# Mutating a nanobody against a heavy metal transporter

The target is a heavy metal transporter from the Terrabacteria group, possibly just one domain of it.

Target sequence: MRKIARIENLDCAVCAAKLEKAISDIAGVNAASLNFISQRLSLDINDAEYASAVEKIHKVAKKLEPDCVIKGL

Starting nanobody, numbered sequentially along the chain: QVQLQESGGGLVQAGGSLRLSCAASGSISSLRFTGWYRQAPGKEREQVAGIKSDGITNYADSVKGRFTISRDNDTVYLQMNSLKPEDTAVYYCAAISRVLTEYGELYFYWGQGTQVTVSS

Predicted starting complex, target first:
């Protein structure tokens, strides 16, 4: 399942790279790309694990970047 | 920049086995995910199985326990056991790269597809 989400309140390119890596490591996430300039998170998520993966994405984002908000998942 | 070539499709009776291969060539070091998708006539393409660059695998619920994905360097295999007529489809190899561009997009590469037909 391909998704394009927006990520708000992410103000550091190094932070974006760390967040992208953490999201990419989630078991149900096949691939992730976080574009810091456009604030776009591109995802391919396993269909069977979609709900679980979305929950983990939000948890990882809150842990690493407490002020950021991911919309469109 | 990435070419994918499937092989191993064919006609098999229900309960039989096939092994699909997907050979990748070109700029393959950027691949994050390689997987198998299938499309039956009149249906949308669906993910069957995938393997991430770190070796983590995933499967559609309909094939769990019957299909096994594996990787040997630049070749990804799908071992399909206990085949059923509903597994009849064109099977596509696909790969996802993370391309560092001003857009930061995921790039999808597709093979040409290989037909798998399971007769009863």
């Amino acid at each position: 399942m391909r998704k394009i989400a927006r990520i708000e309140n992410l103000d550091c390119a190094v932070c974006a790279a760390k967040l992208e890596k953490a999201i990419s490591d989630i078991a149900g996430v096949n691939a992730a790309s976080l574009n810091f300039i456009s604030q776009r998170l591109s995802l391919d998520i396993n269909d069977a694990e979609y709900a679980s993966a979305v929950e983990k994405i939000h948890k990882v984002a809150k842990k690493l970047e407490p002020d950021c908000v991911i919309k469109g998942l | 920049q990435v070419q994918l070539q499937e092989s191993g499709g064919g006609l098999v009776q229900a309960g039989g086995s096939l092994r699909l291969s997907c050979a990748a060539s070109g700029s393959i070091s950027s691949l994050r995910f390689t997987g198998w998708y299938r499309q039956a006539p009149g249906k949308e393409r669906e993910q069957v199985a995938g393997i991430k660059s770190d070796g983590i695998t995933n499967y559609a619920d309909s094939v769990k326990g019957r299909f096994t994905i594996s990787r040997d360097n630049d070749t990804v295999y799908l071992q399909m056991n206990s085949l059923k007529p509903e597994d009849t489809a064109v099977y596509y190899c696909a790969a996802i790269s993370r391309v560092l561009t001003e857009y930061g997009e995921l790039y999808f590469y597709w093979g040409q597809g290989t037909q798998v037909t399971v007769s009863s």

All structures and binding effects here are computational predictions, not experimental measurements.

## 1. K52N and Y59H

Do K52N and Y59H, both in CDR2, leave predicted binding intact?

Result: No, they impair it severely, and neither is kept. In the starting binder, K52 hydrogen-bonds to the target backbone at S24, I26 and V29 and rests against target N30, while Y59 only grazes target N46 and A48. The mutant cannot be placed reliably on the target. Losing the lysine's bonds is the likelier cause, although the two mutations are not tested separately.

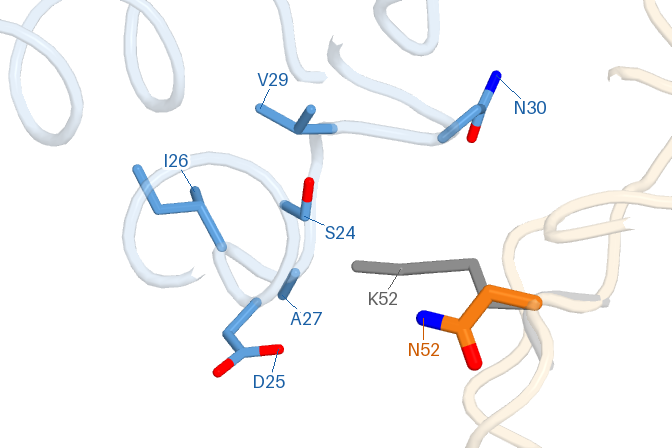
K52N, laid onto the earlier pose near target S24, I26, V29 and N30, with the old side chain gray, the new one orange and target residues blue. The close-ups each come from a single predicted structure, whose polar contacts are dashed; the text goes by what most predictions agree on, which may be fewer bonds.

## 2. Y103F and E105D

Is the CDR3 mutant Y103F/E105D expected to bind the target worse?

Result: No, about equally. Binder position 103 gives up its backbone hydrogen bond to target R40, but binder T101 gains one. The new D105 makes a backbone hydrogen bond to target S42, and binder R98 bonds to target S33. The loop seems to exchange contacts of similar value, and the starting design stays.

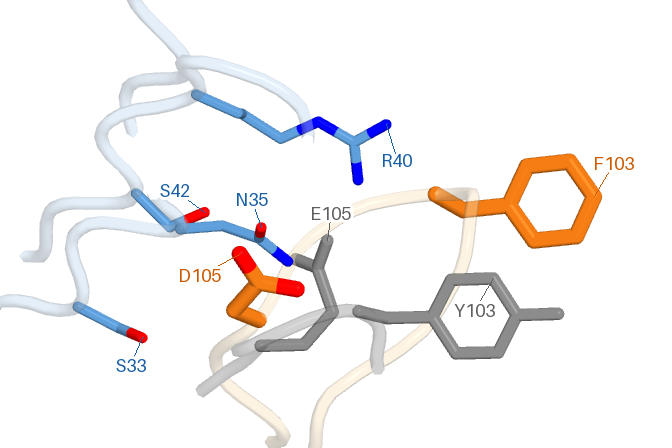
Y103F and E105D with target S33, N35, R40 and S42.

## 3. F108W

Does F108W, in CDR3, hurt predicted binding?

Result: Yes, it hurts binding and is dropped. The binder's phenylalanine lies against target R2 and D44, whereas the tryptophan mutant has no dependable bound arrangement. The larger ring system may not fit beside these residues.

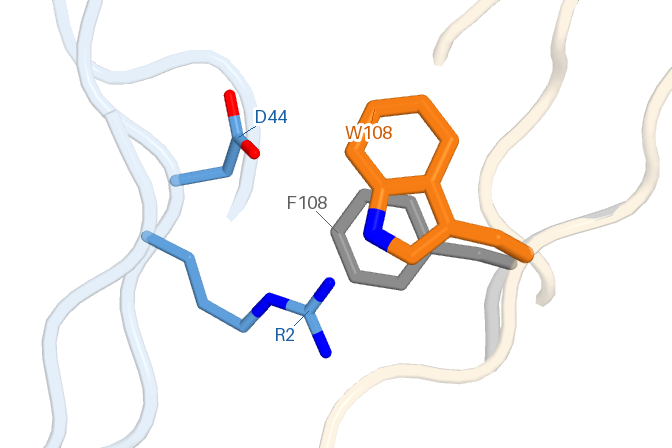
F108W with target R2 and D44.

## 4. K52W

Does K52W leave modelled binding intact?

Result: No, it weakens it greatly, so the lysine stays. The model no longer settles on a convincing complex, and this time CDR2 position 52 alone is responsible. Lysine's flexible chain ends in an ammonium group well suited to backbone carbonyl oxygens. A rigid indole probably cannot reproduce its bonds to target S24, I26 and V29.

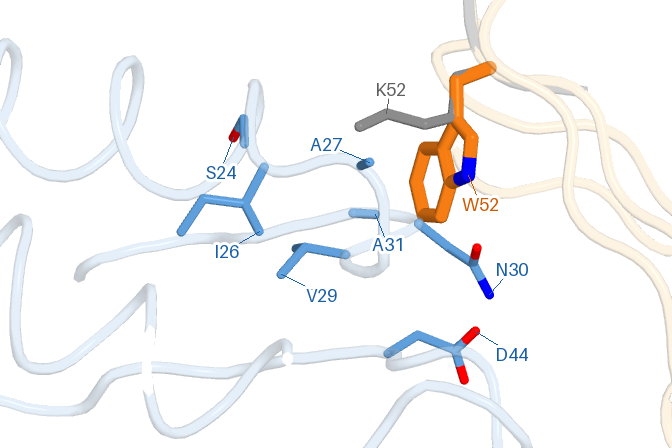
K52W, laid onto the earlier pose near target S24, I26, V29 and N30.

## 5. F108Q

Is the F108Q mutant predicted to bind the target worse?

Result: No, better, and it becomes the best design so far. Where phenylalanine presses against target R2 and D44, glutamine only brushes D44. Elsewhere, the binder's framework residue Q47 settles against target N46, while binder N58 loses its hydrogen bonds to target N30 and N46.

These contacts do not readily explain the gain. Taken with F108W, it suggests that this charged patch prefers a flexible polar side chain to an aromatic one.

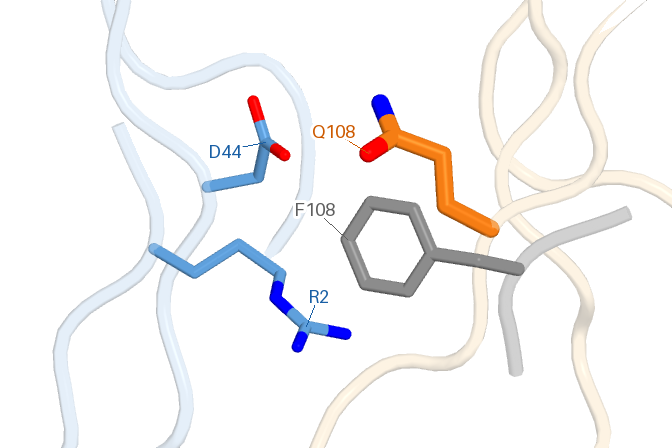
F108Q with target R2 and D44.

## 6. Y103S

Does Y103S, in CDR3, hurt computed binding?

Result: No, binding is essentially unchanged, and the mutation is not kept. In the best design so far, Y103 only skims target R40, and serine makes no lasting contact. Binder L100 loses its contact with target S33, and binder L106 its backbone hydrogen bond to target S42, apparently at little cost. The aromatic ring seems dispensable.

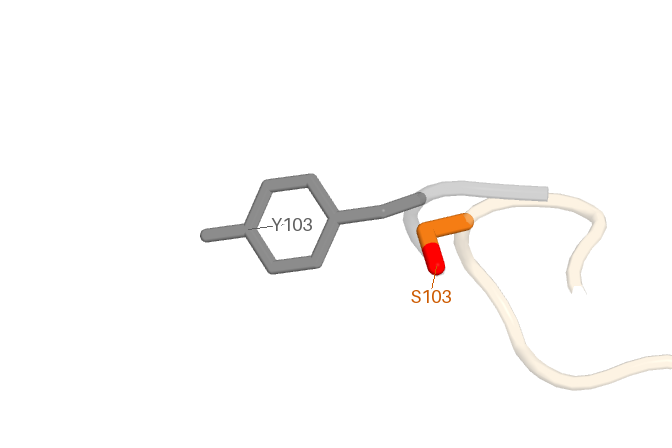
Y103S, with no target residue near enough to be drawn.

## 7. F33I

Does F33I, in CDR1, leave predicted binding intact?

Result: No, it impairs it sharply and is discarded. Binder F33 sits against target N30, and with isoleucine the binder's placement becomes uncertain. Both side chains are hydrophobic, so shape probably matters. A flat ring may cover the asparagine, or support the binder's own loops, better than a branched chain does.

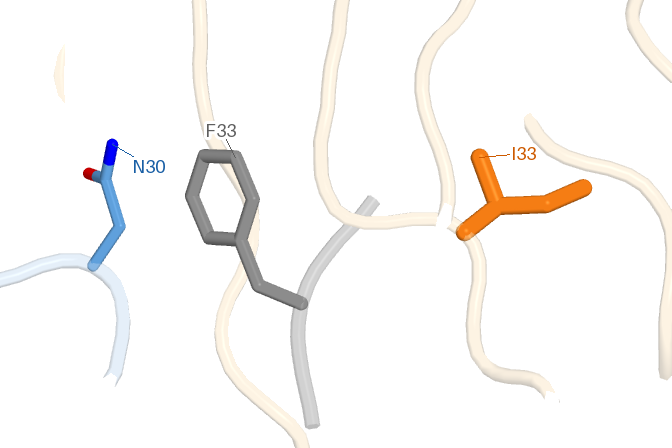
F33I, laid onto the earlier pose beside target N30.

## 8. R32Y

Is the CDR1 mutant R32Y expected to bind worse?

Result: No, about equally, and it is not adopted. Tyrosine keeps the arginine's contact with target A31 but loses its hydrogen bond to the backbone of target A32. Meanwhile CDR3 gains hydrogen bonds to target S33 and N35 and sheds other contacts with target I4, S33 and S42. The gains and losses may roughly cancel.

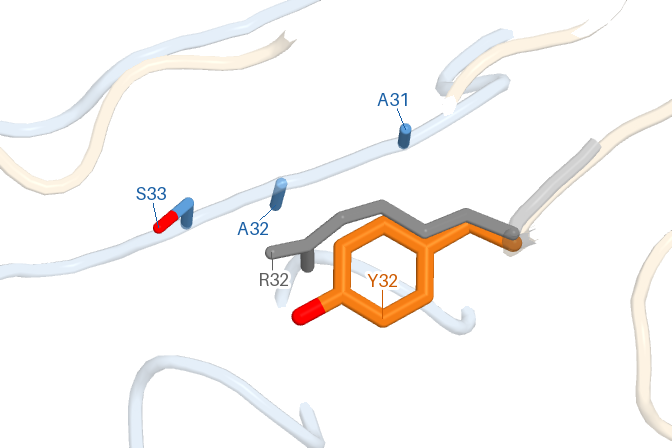
R32Y with target A31, A32 and S33.

## 9. N58G and Y107I

Do N58G in CDR2 and Y107I in CDR3 hurt predicted binding?

Result: No, they help, and both join F108Q in the best design so far. Binder N58 has only faint contact with target N30 and N46 by now, and glycine makes no steady contact. Binder Y107 has no regular partner on the target, while isoleucine just reaches target R2. The backbone hydrogen bond to target S42 passes from binder L106 to G104. These small shifts offer no clear explanation, and neither mutation can be credited alone.

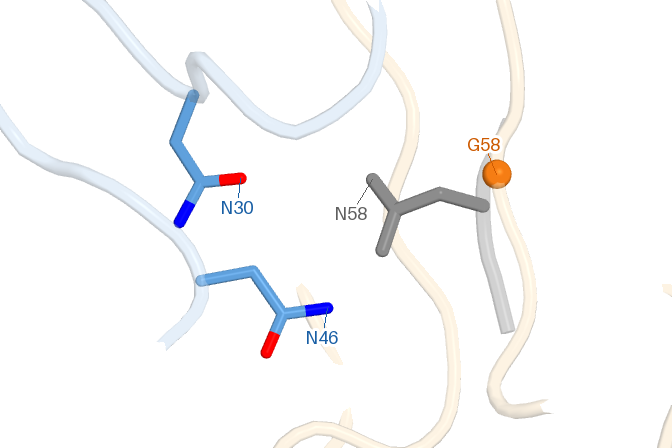
N58G with target N30 and N46.

## 10. K52V

Does K52V leave computed binding intact?

Result: No, it impairs it drastically and is not kept. Valine is short and nonpolar, so its side chain cannot replace the lysine's hydrogen bonds to the backbone of target S24, I26 and V29. No trustworthy complex emerges. Since a small replacement fails as a large one does, the missing lysine chemistry is a likelier cause than crowding.

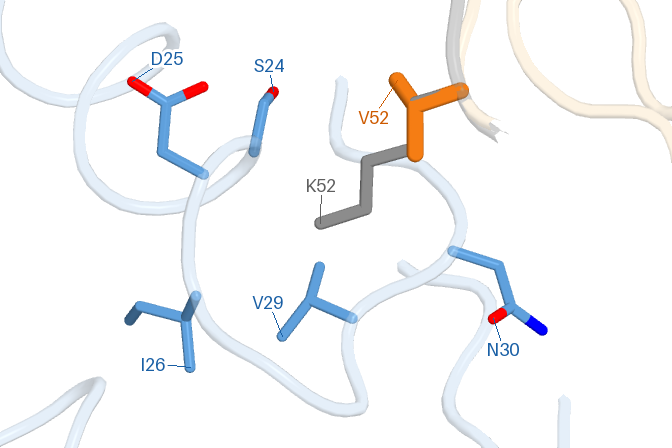
K52V, laid onto the earlier pose near target S24, I26, V29 and N30.

## 11. D54R

Is the CDR2 mutant D54R predicted to bind the target worse?

Result: No, better, and the mutation is carried forward. Binder D54 holds a negative charge near the equally negative target D25. Arginine forms a salt bridge with that aspartate, and binder I56 now leans on it too. Relief of the repulsion plausibly drives the gain, even though the arginine lies near another positive charge, target K21.

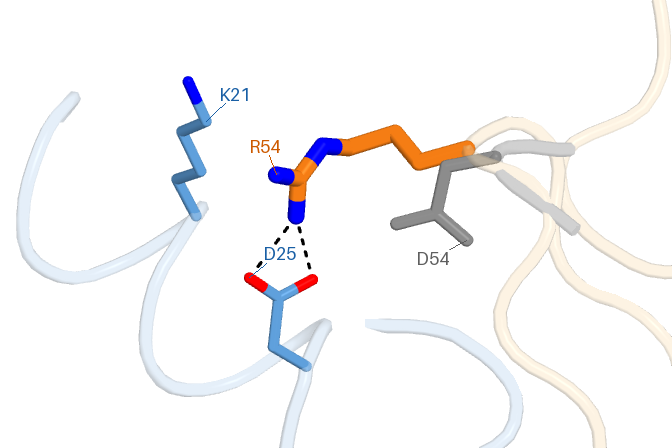
D54R with target K21 and D25.

## 12. R32A and K52W

Do R32A in CDR1 and K52W in CDR2 hurt modelled binding?

Result: Yes, badly, and both are dropped. Beforehand, binder R32 touches target A31 and bonds to the backbone of target A32, while binder K52 holds the target backbone at S24, I26 and V29. The mutant has no reliable position on the target. K52W is very damaging by itself in mutant 4 and could account for this, so the effect of R32A remains unknown.

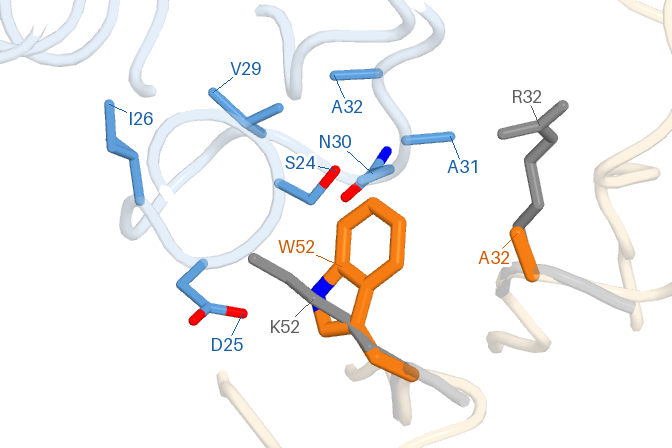
R32A and K52W, laid onto the earlier pose near target S24, I26, V29, A31 and A32.

## 13. I56Y

Does I56Y, in CDR2, leave predicted binding intact?

Result: Yes, essentially untouched. Tyrosine rests against target D25 just as isoleucine does. The position appears to have room for a larger side chain without profiting from it, and the binder keeps I56.

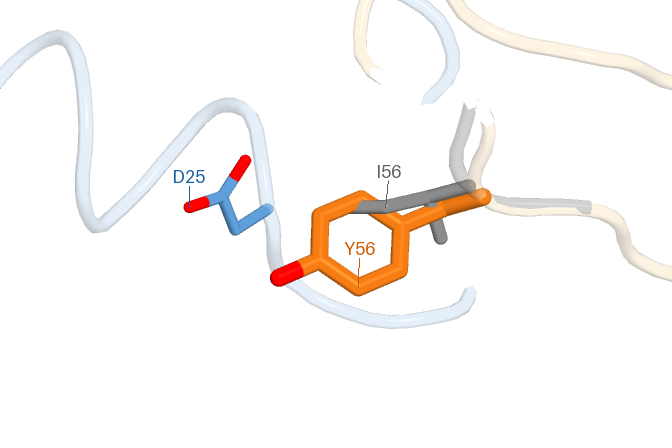
I56Y with target D25.

## 14. G104R

Is the CDR3 mutant G104R expected to bind worse?

Result: No, about equally, so the glycine stays. In place of glycine's backbone hydrogen bond to target S42, arginine makes one to target S33, lies against target N35 and forms a salt bridge with target E20. Binder R98 also pairs with target E20. However, binder R32 releases target A31 and A32, and binder L100 leaves target S33. New salt bridges may bring no net benefit when other contacts go.

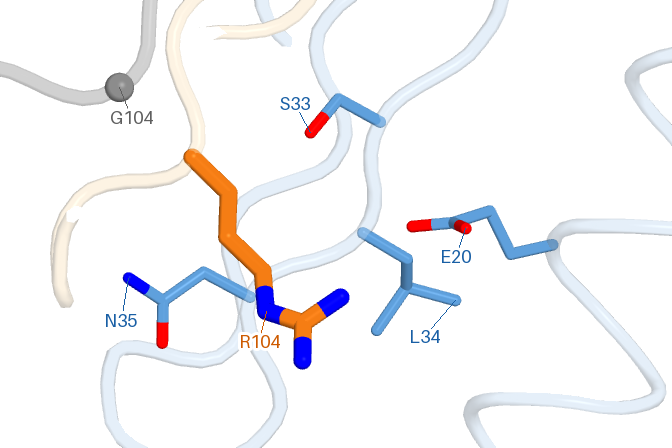
G104R with target E20, S33, L34 and N35, the old binder laid onto the new pose.

## 15. R54S and R98F

Do R54S in CDR2 and R98F in CDR3 hurt computed binding?

Result: No, binding is essentially unchanged, and neither is adopted. Serine gives up the salt bridge to target D25, keeping only a glancing contact, but also removes the like charge near target K21. Binder position 98 has no stable target contact before or after. Unless R98F masks a loss, the benefit of D54R may come mostly from removing the aspartate.

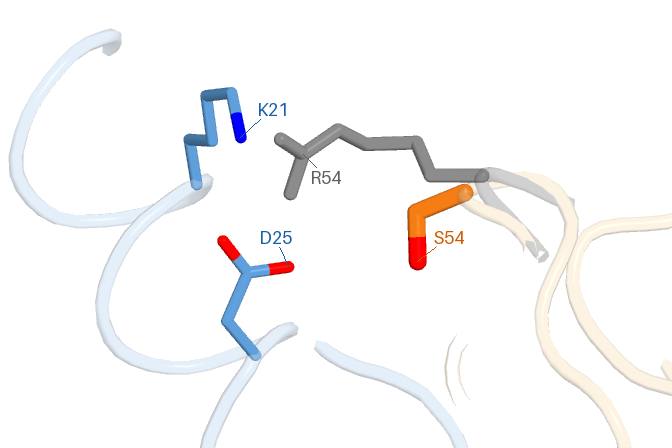
R54S with target K21 and D25.

## 16. I107W

Does I107W, in CDR3, leave predicted binding intact?

Result: Yes, and it improves it, giving a new best design so far. Isoleucine grazes target R2, while tryptophan makes no persistent target contact. Its neighbours gain, however: binder E105 meets target I4, and binder Q108 hydrogen-bonds to target D44. Binder R32 and L100 lose their contacts along target A31, A32 and S33. The benefit may be indirect, arising from how tryptophan shapes the loop.

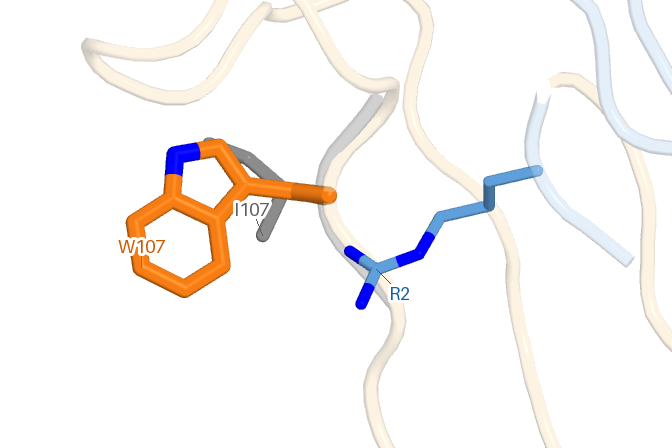
I107W with target R2.

## 17. L106Y

Is the CDR3 mutant L106Y predicted to bind the target worse?

Result: Yes, far worse, and the leucine stays. Binder L106 nestles among target A31, S42, L43 and D44 and makes a backbone hydrogen bond to target R2. Tyrosine still touches target R2, S42 and D44, but loses that bond and the contacts with A31 and L43. Binder E105 also stops resting against target R2 and I4, and binder Q108 loses its bond to target D44. The larger ring probably fits poorly and displaces the adjoining loop.

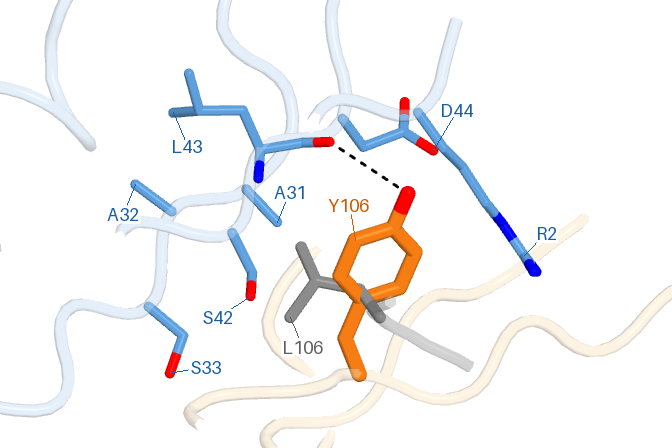
L106Y with target R2, A31, S42, L43 and D44.

## The best design overall

Mutant 16 is the best design, with far better predicted binding than the start and a confidently modelled interface. It carries D54R, N58G, Y107W (by way of isoleucine) and F108Q.

Final sequence: QVQLQESGGGLVQAGGSLRLSCAASGSISSLRFTGWYRQAPGKEREQVAGIKSRGITGYADSVKGRFTISRDNDTVYLQMNSLKPEDTAVYYCAAISRVLTEYGELWQYWGQGTQVTVSS

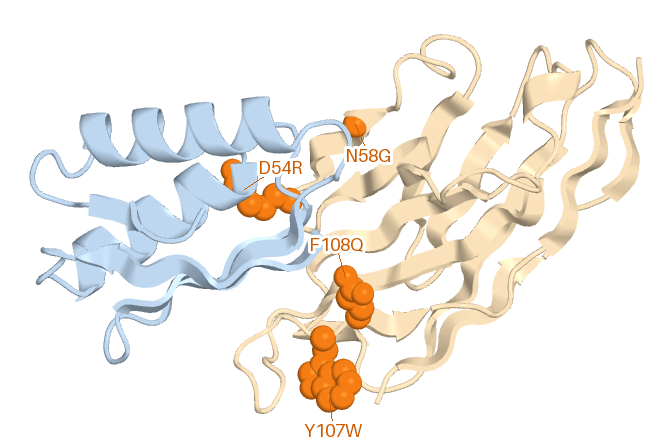
The final complex, with the target pale blue, the binder pale orange and the side chains that differ from the start as orange spheres.

## What this target wants from a binder

The predictions favor keeping K52, F33 and L106 as the binder's anchors. Position 52 calls for lysine, which bonds to the target backbone at S24, I26 and V29. Position 33 favors phenylalanine's flat ring against target N30, and position 106 a compact leucine among target A31, S42, L43 and D44. Binder Q47 and I96 also contact this region, but their importance is untested.

Around these anchors, the predictions favor a polar glutamine at binder position 108, facing target R2 and D44, and arginine or perhaps a neutral serine at 54, facing target D25. Tryptophan at 107 appears to help indirectly, while glycine at 58 is supported only as part of a pair. Binder positions 32, 56, 103 and 104 tolerate the single mutations tried, without a clear gain.

For predicted binding, the things to avoid are replacing binder K52, putting isoleucine at 33, placing a negative charge beside target D25, and introducing large aromatic side chains at binder positions 106 or 108.